Designing a nanobody against an HTH HARE-type domain

The site on this Methylobacterium HTH HARE-type domain protein mixes aromatic rings with acidic and basic side chains. A binder has to cover the rings without burying any charge unpaired. Every structure and outcome here is a computed prediction, not a measurement.

Target: MPEDKPFVVEGYEVPTRIVDAAMQEIGSRSGFRAGEIQAFLVESGVPTAAVDPKYGPWGPANRIADRLLQRARRAGLIEYRKGLWHRRPSAGARTAAGT

Starting nanobody: DVQLVESGGGLVQAGGSLRLSCAASGFTFSDYKMYWGRQAPGKGREWVSGINPDGSITAYASSVKGRFTISRDNAKNTLYLQMNNLKPEDTALYYCVKAPIPYSDDSGYYLGIHYWGQGTQVTVSS

A model of the two together, with the target as the first chain:
Amino acid sequence: MPEDKPFVVEGYEVPTRIVDAAMQEIGSRSGFRAGEIQAFLVESGVPTAAVDPKYGPWGPANRIADRLLQRARRAGLIEYRKGLWHRRPSAGARTAAGT
Amino acid sequence: DVQLVESGGGLVQAGGSLRLSCAASGFTFSDYKMYWGRQAPGKGREWVSGINPDGSITAYASSVKGRFTISRDNAKNTLYLQMNNLKPEDTALYYCVKAPIPYSDDSGYYLGIHYWGQGTQVTVSS
């Protein structure tokens, strides 16, 4: 199997350490906005300006934040409710609520 | 049955201002990235501005940064574009655009399946 590709957004290659740190931030928060994850990435040196406007007006910091949030959501770690991202409870601890 | 209805366009002299509005329905507006796009005569479509679902992140094309302001009112399902210091090169049909899925960064080149409204004409005379 080939190695995973580098995490690259609009020609910006994100160091693995920054990806891992951002995923830790996502996992440590509850009731947060996407802008908080973008701010963390910006503080880590990820640029905000769009590199190629044909991909939309977003720059790497926003696009990376969105991709990491979607990764966490698909992994069942977080969910979006009422404008905020929330940590999901452990599947084994959750009870069925049919009402 | 996504509906995006733009308004507020018109004829304005260079240096003037306009405020565009987009009334959205048929989806949970507050879950989606929203955009303004435009198409000048004889040109392809281009992205003008974007705003994330909670409004905490905005972005602009370099040609409009500092002059245009995107905003949203999630309680009214309405997207806005305040356009100041208008130039003849801003003349275009302006479109309200909805991302295809919630919270996605798959917008842009490969996601030509964004939902586009009918557009509102902005004409800036010199």

Numbering is sequential along each chain, with no antibody scheme, and residues are the binder's unless assigned to the target. Each variant is made from and compared with the parent sequence, the best design so far.

1. What does T58S/Y103Q/D105K/Y109R do? It is predicted to be strongly deleterious, with no reliable pose. In the parent sequence, Tyr103 lies against target Tyr80 and Trp85, and Asp105 pairs with target Arg63. Removing the ring and reversing the charge could both hurt.

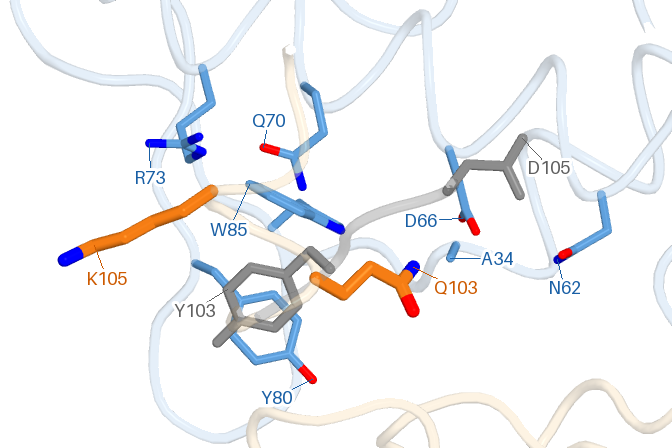
Y103Q/D105K overlaid on the parent pose near target Asp66, Tyr80 and Trp85, with old side chains gray, new ones orange and target residues blue. The close-ups each come from a single predicted structure, whose polar contacts are dashed; some don't hold up in repeat predictions, and the text doesn't count them.

2. How does Y103F/G108D/G112D fare? The prediction is beneficial, and this becomes the parent sequence. In CDR3, Phe103 keeps only the contact with target Tyr80, Asp108 grazes target Tyr55, and Asp112 has no steady partner. The gain may be indirect: Asp106 now pairs with target Arg67, Tyr109 meets target Arg63, and Asp54 hydrogen-bonds to the backbone of target Ala34.

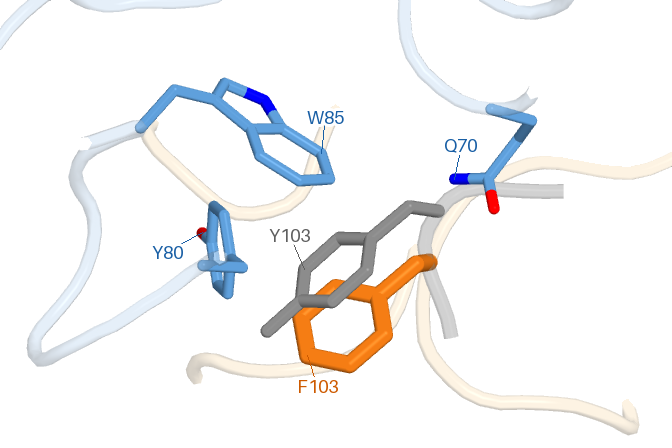
Y103F beside target Gln70, Tyr80 and Trp85.

3. What follows from I57F/T58I/F103Y? A deleterious effect is predicted. Ile57 in CDR2 nestles among target Ala34, Gly35, Gln38, Trp58 and Asn62, and phenylalanine loses the first two, perhaps because a flat ring fits less well. Ile58 stays marginal, while Tyr103 adds contact with target Gln70.

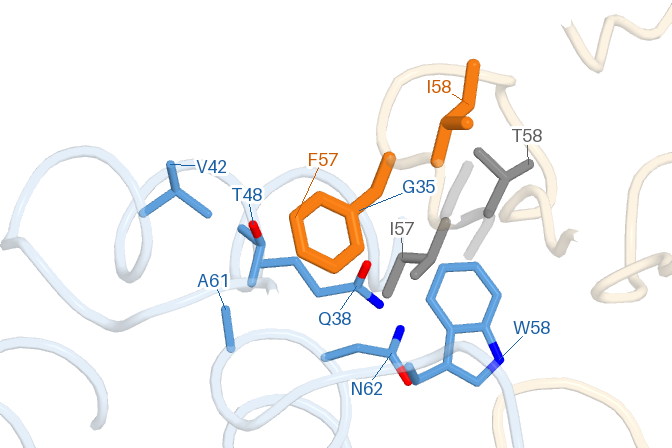
I57F/T58I near target Gln38, Trp58 and Asn62.

4. And K33R/T58K/I101G/Y109F? This too is predicted to be deleterious. Arg33 preserves the packing on target Trp58 and the salt bridge to target Asp66, and positions 58 and 101 touch little either way. Phe109 still meets target Tyr55 and Arg63 but loses the hydrogen bond to target Arg67, one possible cost.

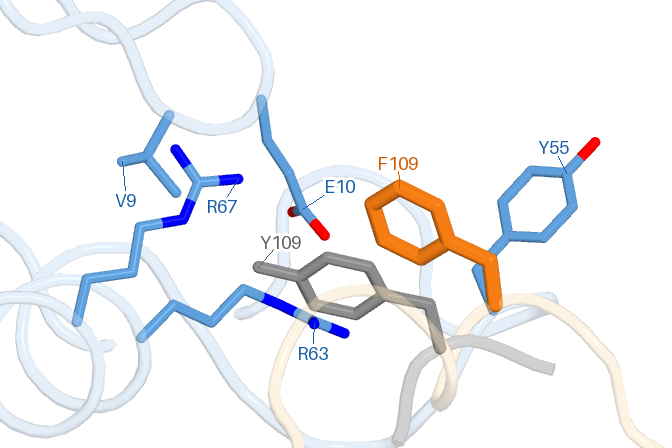
Y109F near target Tyr55, Arg63 and Arg67.

5. Where does D31Q/Y35T/S104R/Y109R lead? The predicted effect is severely deleterious, and no dependable pose emerges. Threonine is probably too short to replace Tyr35 of CDR1, which covers target Pro57 and Trp58 and hydrogen-bonds to the latter. Arg109 would also bring positive charge toward target Arg63 and Arg67.

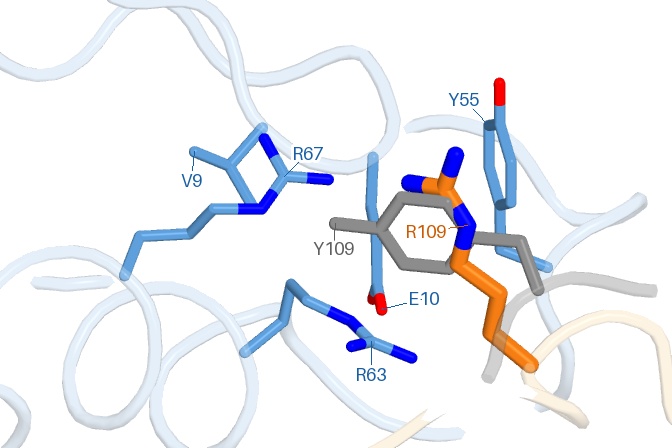
Y109R near target Tyr55, Arg63 and Arg67.

6. What about S56A/I57L/A59I/S104R? The set is predicted to be highly deleterious, leaving the pose uncertain. Alanine lacks the hydroxyl with which Ser56 bonds to the backbone of target Gly35. The changes at 57 and 59 reshape the surface facing target Trp58, and Arg104 adds bulk by target Gln70.

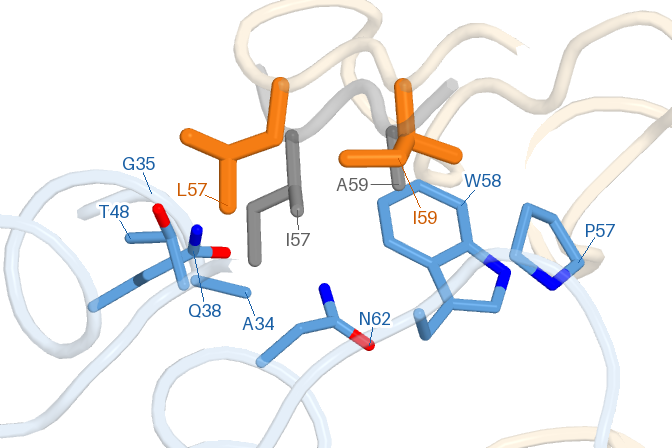
I57L/A59I around target Pro57, Trp58 and Asn62.

7. How does I57V/T58H/A59L/S104P compare? It is strongly deleterious in the prediction, although Leu59 still rests on target Pro57 and Trp58 and Tyr110 gains a hydrogen bond to target Tyr55. The shorter Val57 loses target Ala34, Gly35 and Asn62. Pro104, which has no backbone NH, loses the hydrogen bond to target Gln70.

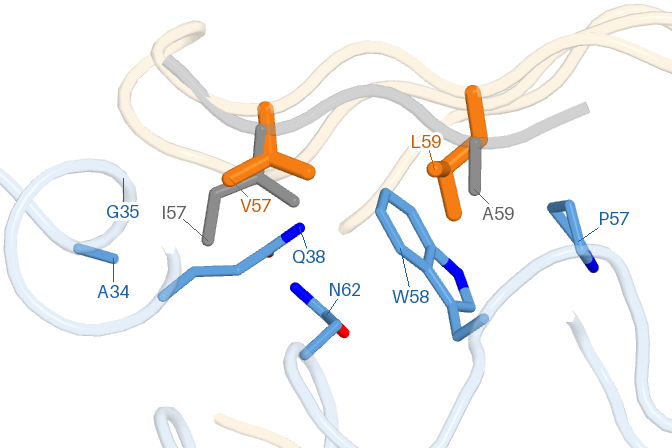
I57V/A59L near target Gln38, Pro57 and Trp58.

8. What is the effect of S30N/I51L/D54N/Y109R? It is predicted to be very deleterious, with no trustworthy pose. Ser30 and Ile51 only skim the target, so suspicion falls on neutralizing Asp54 beside target Arg33 and on placing Arg109 among target arginines.

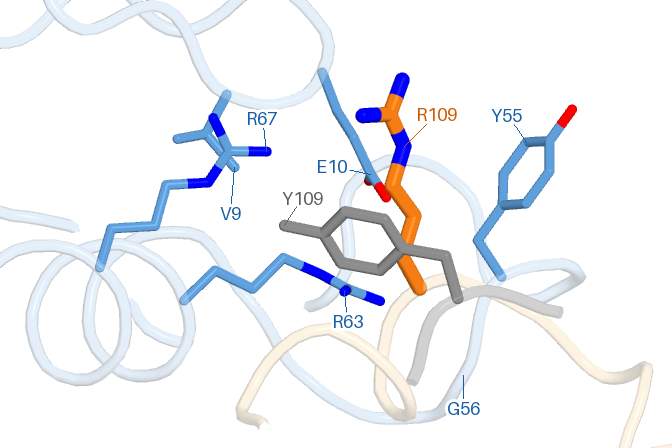
Y109R overlaid on the parent pose near target Arg63 and Arg67.

9. What happens with G50L/I57G/T58S/Y109L? A strongly deleterious result is predicted, and the binder shifts. Leu50 reaches target Trp58 and Asn62, and the Ser58 backbone bonds to target Gln38. However, Gly57 and Leu109 give up their packing, Lys33 leaves target Trp58, and Tyr35 loses its hydrogen bond and its contact with target Pro57.

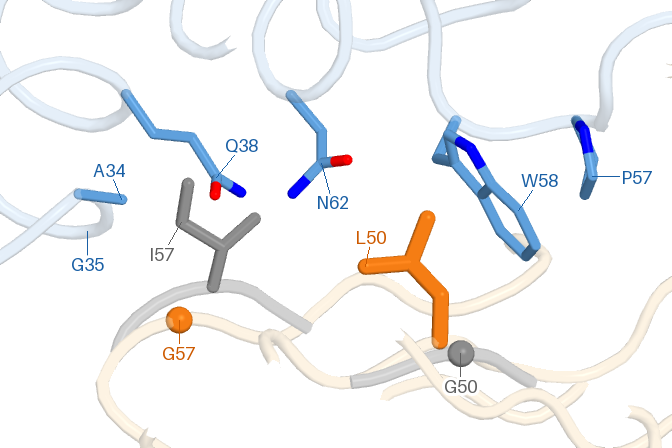
I57G/G50L around target Pro57, Trp58 and Asn62.

10. What does Y35L/I51Q/A59G/F103S bring? It is predicted to be markedly deleterious. Leu35 keeps target Pro57 but loses target Trp58, Gly59 hardly reaches either, and Ser103 leaves target Tyr80. A new backbone hydrogen bond between Tyr60 and target Pro57 apparently cannot repay so much lost packing.

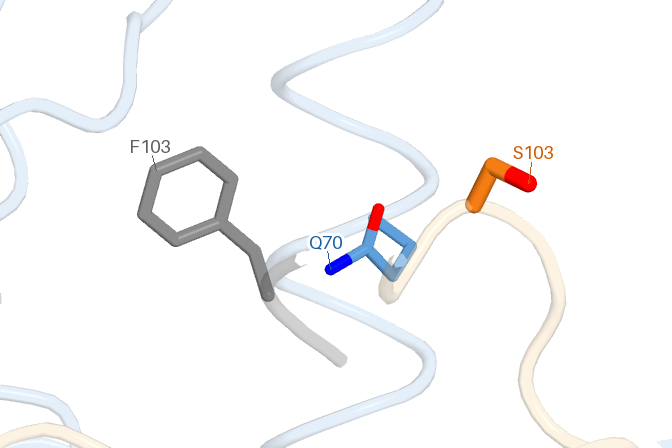
F103S near target Gln70, with the parent binder overlaid on the new pose.

11. How does P102A/S104G/L111M perform? The predicted effect is neutral, so the parent sequence stays. Gly104 loses the backbone hydrogen bond to target Gln70, Ala102 only brushes that residue, and Met111 has no steady contact. Asp108 gains packing on target Trp58 and a salt bridge to target Arg63, which may offset the loss.

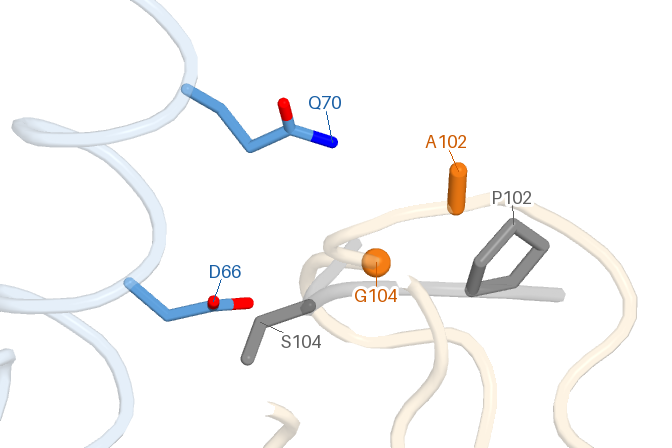
S104G/P102A near target Asp66 and Gln70.

12. What comes of I101S/P102E/F103D/Y109F? The outcome is predicted to be strongly deleterious. Asp103 forms a salt bridge with target Arg73 but abandons target Tyr80, and Phe109 retains only target Tyr55. An exposed ion pair, which competes with water, may be a poor trade for ring packing.

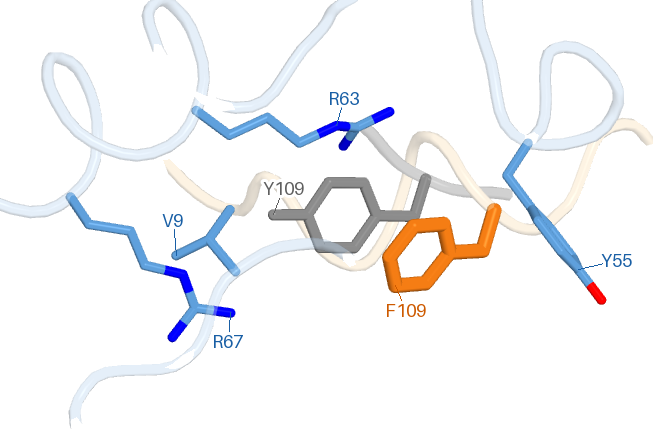
Y109F near target Tyr55, Arg63 and Arg67.

13. And I51Y/S56Y/I57N/D106L? These are predicted to be severely deleterious together, and the pose is unresolved. Two large rings enter CDR2, polar asparagine replaces the well-packed Ile57, and leucine cannot keep the salt bridge from Asp106 to target Arg67. Any of these could contribute.

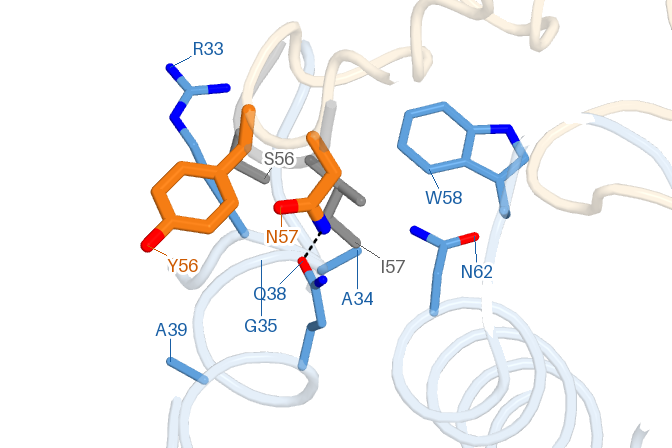
I57N/S56Y near target Arg33, Gly35 and Trp58.

14. What does G50Y/I51M/S104R/D108L do? The prediction is highly deleterious, without a credible pose. Gly50 sits close to target Pro57 and Trp58, where a ring may not fit. Arg104 could crowd target Gln70, and together with Leu108 it makes CDR3 less acidic opposite a helix rich in arginine.

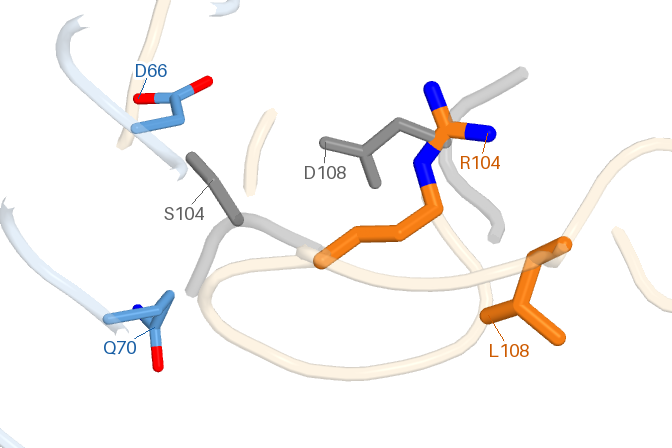
S104R/D108L overlaid on the parent pose near target Asp66 and Gln70.

15. How does P53A/D54P/S104D fare? It is predicted to be strongly deleterious and yields no firm pose. Proline cannot reproduce the side-chain hydrogen bond from Asp54 to the backbone of target Ala34, and moving the proline along may reshape CDR2. Asp104 could also be repelled by target Asp66.

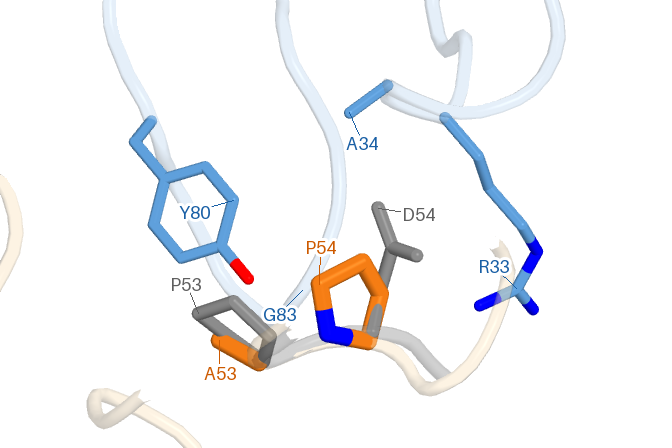
D54P/P53A overlaid on the parent pose near target Arg33, Ala34 and Tyr80.

16. What about S30N/D54S/S104R/L111P? A very deleterious effect is predicted, again with no settled pose. Ser54 removes the negative charge beside target Arg33, and Pro111 may constrain CDR3. Every variant with Arg104 has lost its pose, though always alongside other changes.

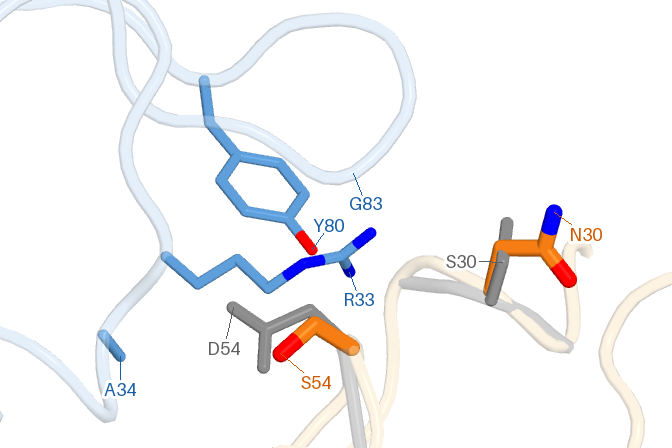
D54S/S30N overlaid on the parent pose near target Arg33 and Ala34.

17. Where does G50L/I51L/Y109N/L111G lead? It is predicted to be strongly deleterious. Asn109 only grazes target Tyr55 and Arg63. As in variant 9, Leu50 reaches target Trp58 and Asn62, the binder shifts, and Lys33 and Tyr35 lose the same contacts. The repetition suggests that bulk at 50 displaces them, although both variants also replace Tyr109.

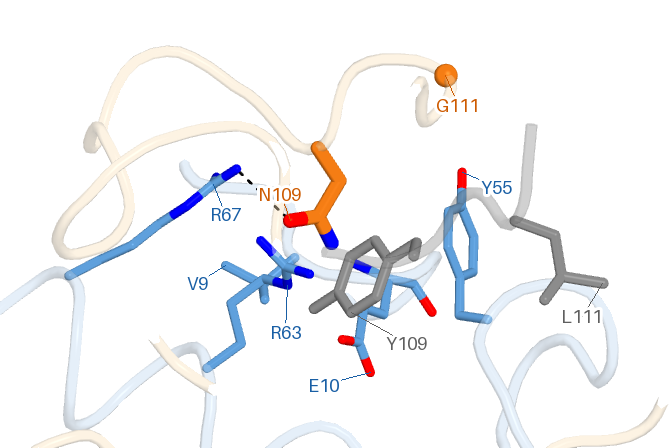
Y109N/L111G near target Tyr55 and Arg63, with the parent binder overlaid on the new pose.

18. What follows from D31E/I101N/S104G/L111M? The set is predicted to be strongly beneficial and is carried forward. The longer Glu31 packs on target Tyr80, which aspartate only grazed, and Gly104 keeps the backbone hydrogen bond to target Gln70. Asn101 and Met111 touch little or nothing. S104G/L111M also appeared in the neutral variant 11, which points to D31E, I101N or the retained Pro102, but the contacts do not fully explain so large a gain.

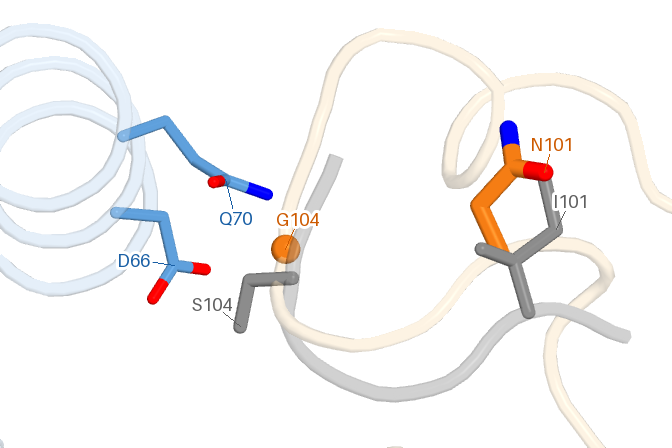
S104G/I101N near target Asp66 and Gln70.

The best design is variant 18, which carries D31E/I101N/Y103F/S104G/G108D/L111M/G112D. It is predicted to be far better than the starting nanobody, with a confidently modelled interface.

Final nanobody: DVQLVESGGGLVQAGGSLRLSCAASGFTFSEYKMYWGRQAPGKGREWVSGINPDGSITAYASSVKGRFTISRDNAKNTLYLQMNNLKPEDTALYYCVKAPNPFGDDSDYYMDIHYWGQGTQVTVSS

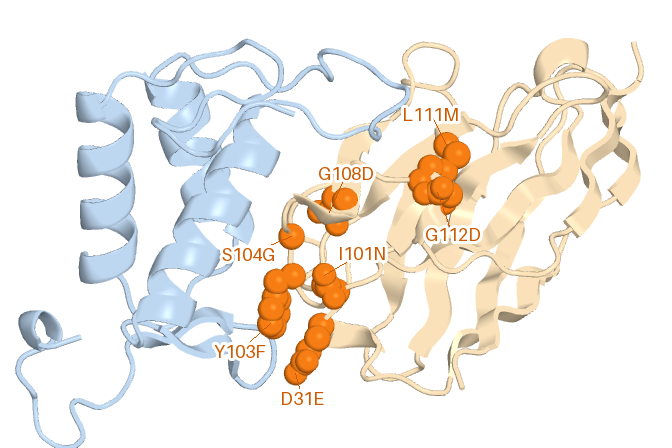
The final complex, with the target pale blue, the binder pale orange and side chains that differ from the start as orange spheres.

What does this target want from a binder? Since changes always came in groups, each preference is an inference. Around target Pro57 and Trp58, the predictions favor Tyr35 for its ring and hydroxyl, framework Trp47, isoleucine at 57, and small residues at 50 and 59. Lys33 lies along target Trp58 while bonding to target Asn62 and Asp66. Asp54 and Ser56 supply short polar side chains for the backbone of target Ala34 and Gly35.

Over target Tyr80 and Trp85, the predictions favor a ring at 103, with Glu31 also reaching target Tyr80. Position 104 does best small, as glycine or serine, with its backbone free to bond to target Gln70. Facing target Arg63 and Arg67, the favored residues are tyrosine at 109 and aspartate at 106, although acidity has limits, as Asp108 ends up close to target Asp66.

The predictions argue against added positive charge in CDR3, bulk at 50, replacing Asp54 or Ile57, and giving up the rings at 35, 103 or 109.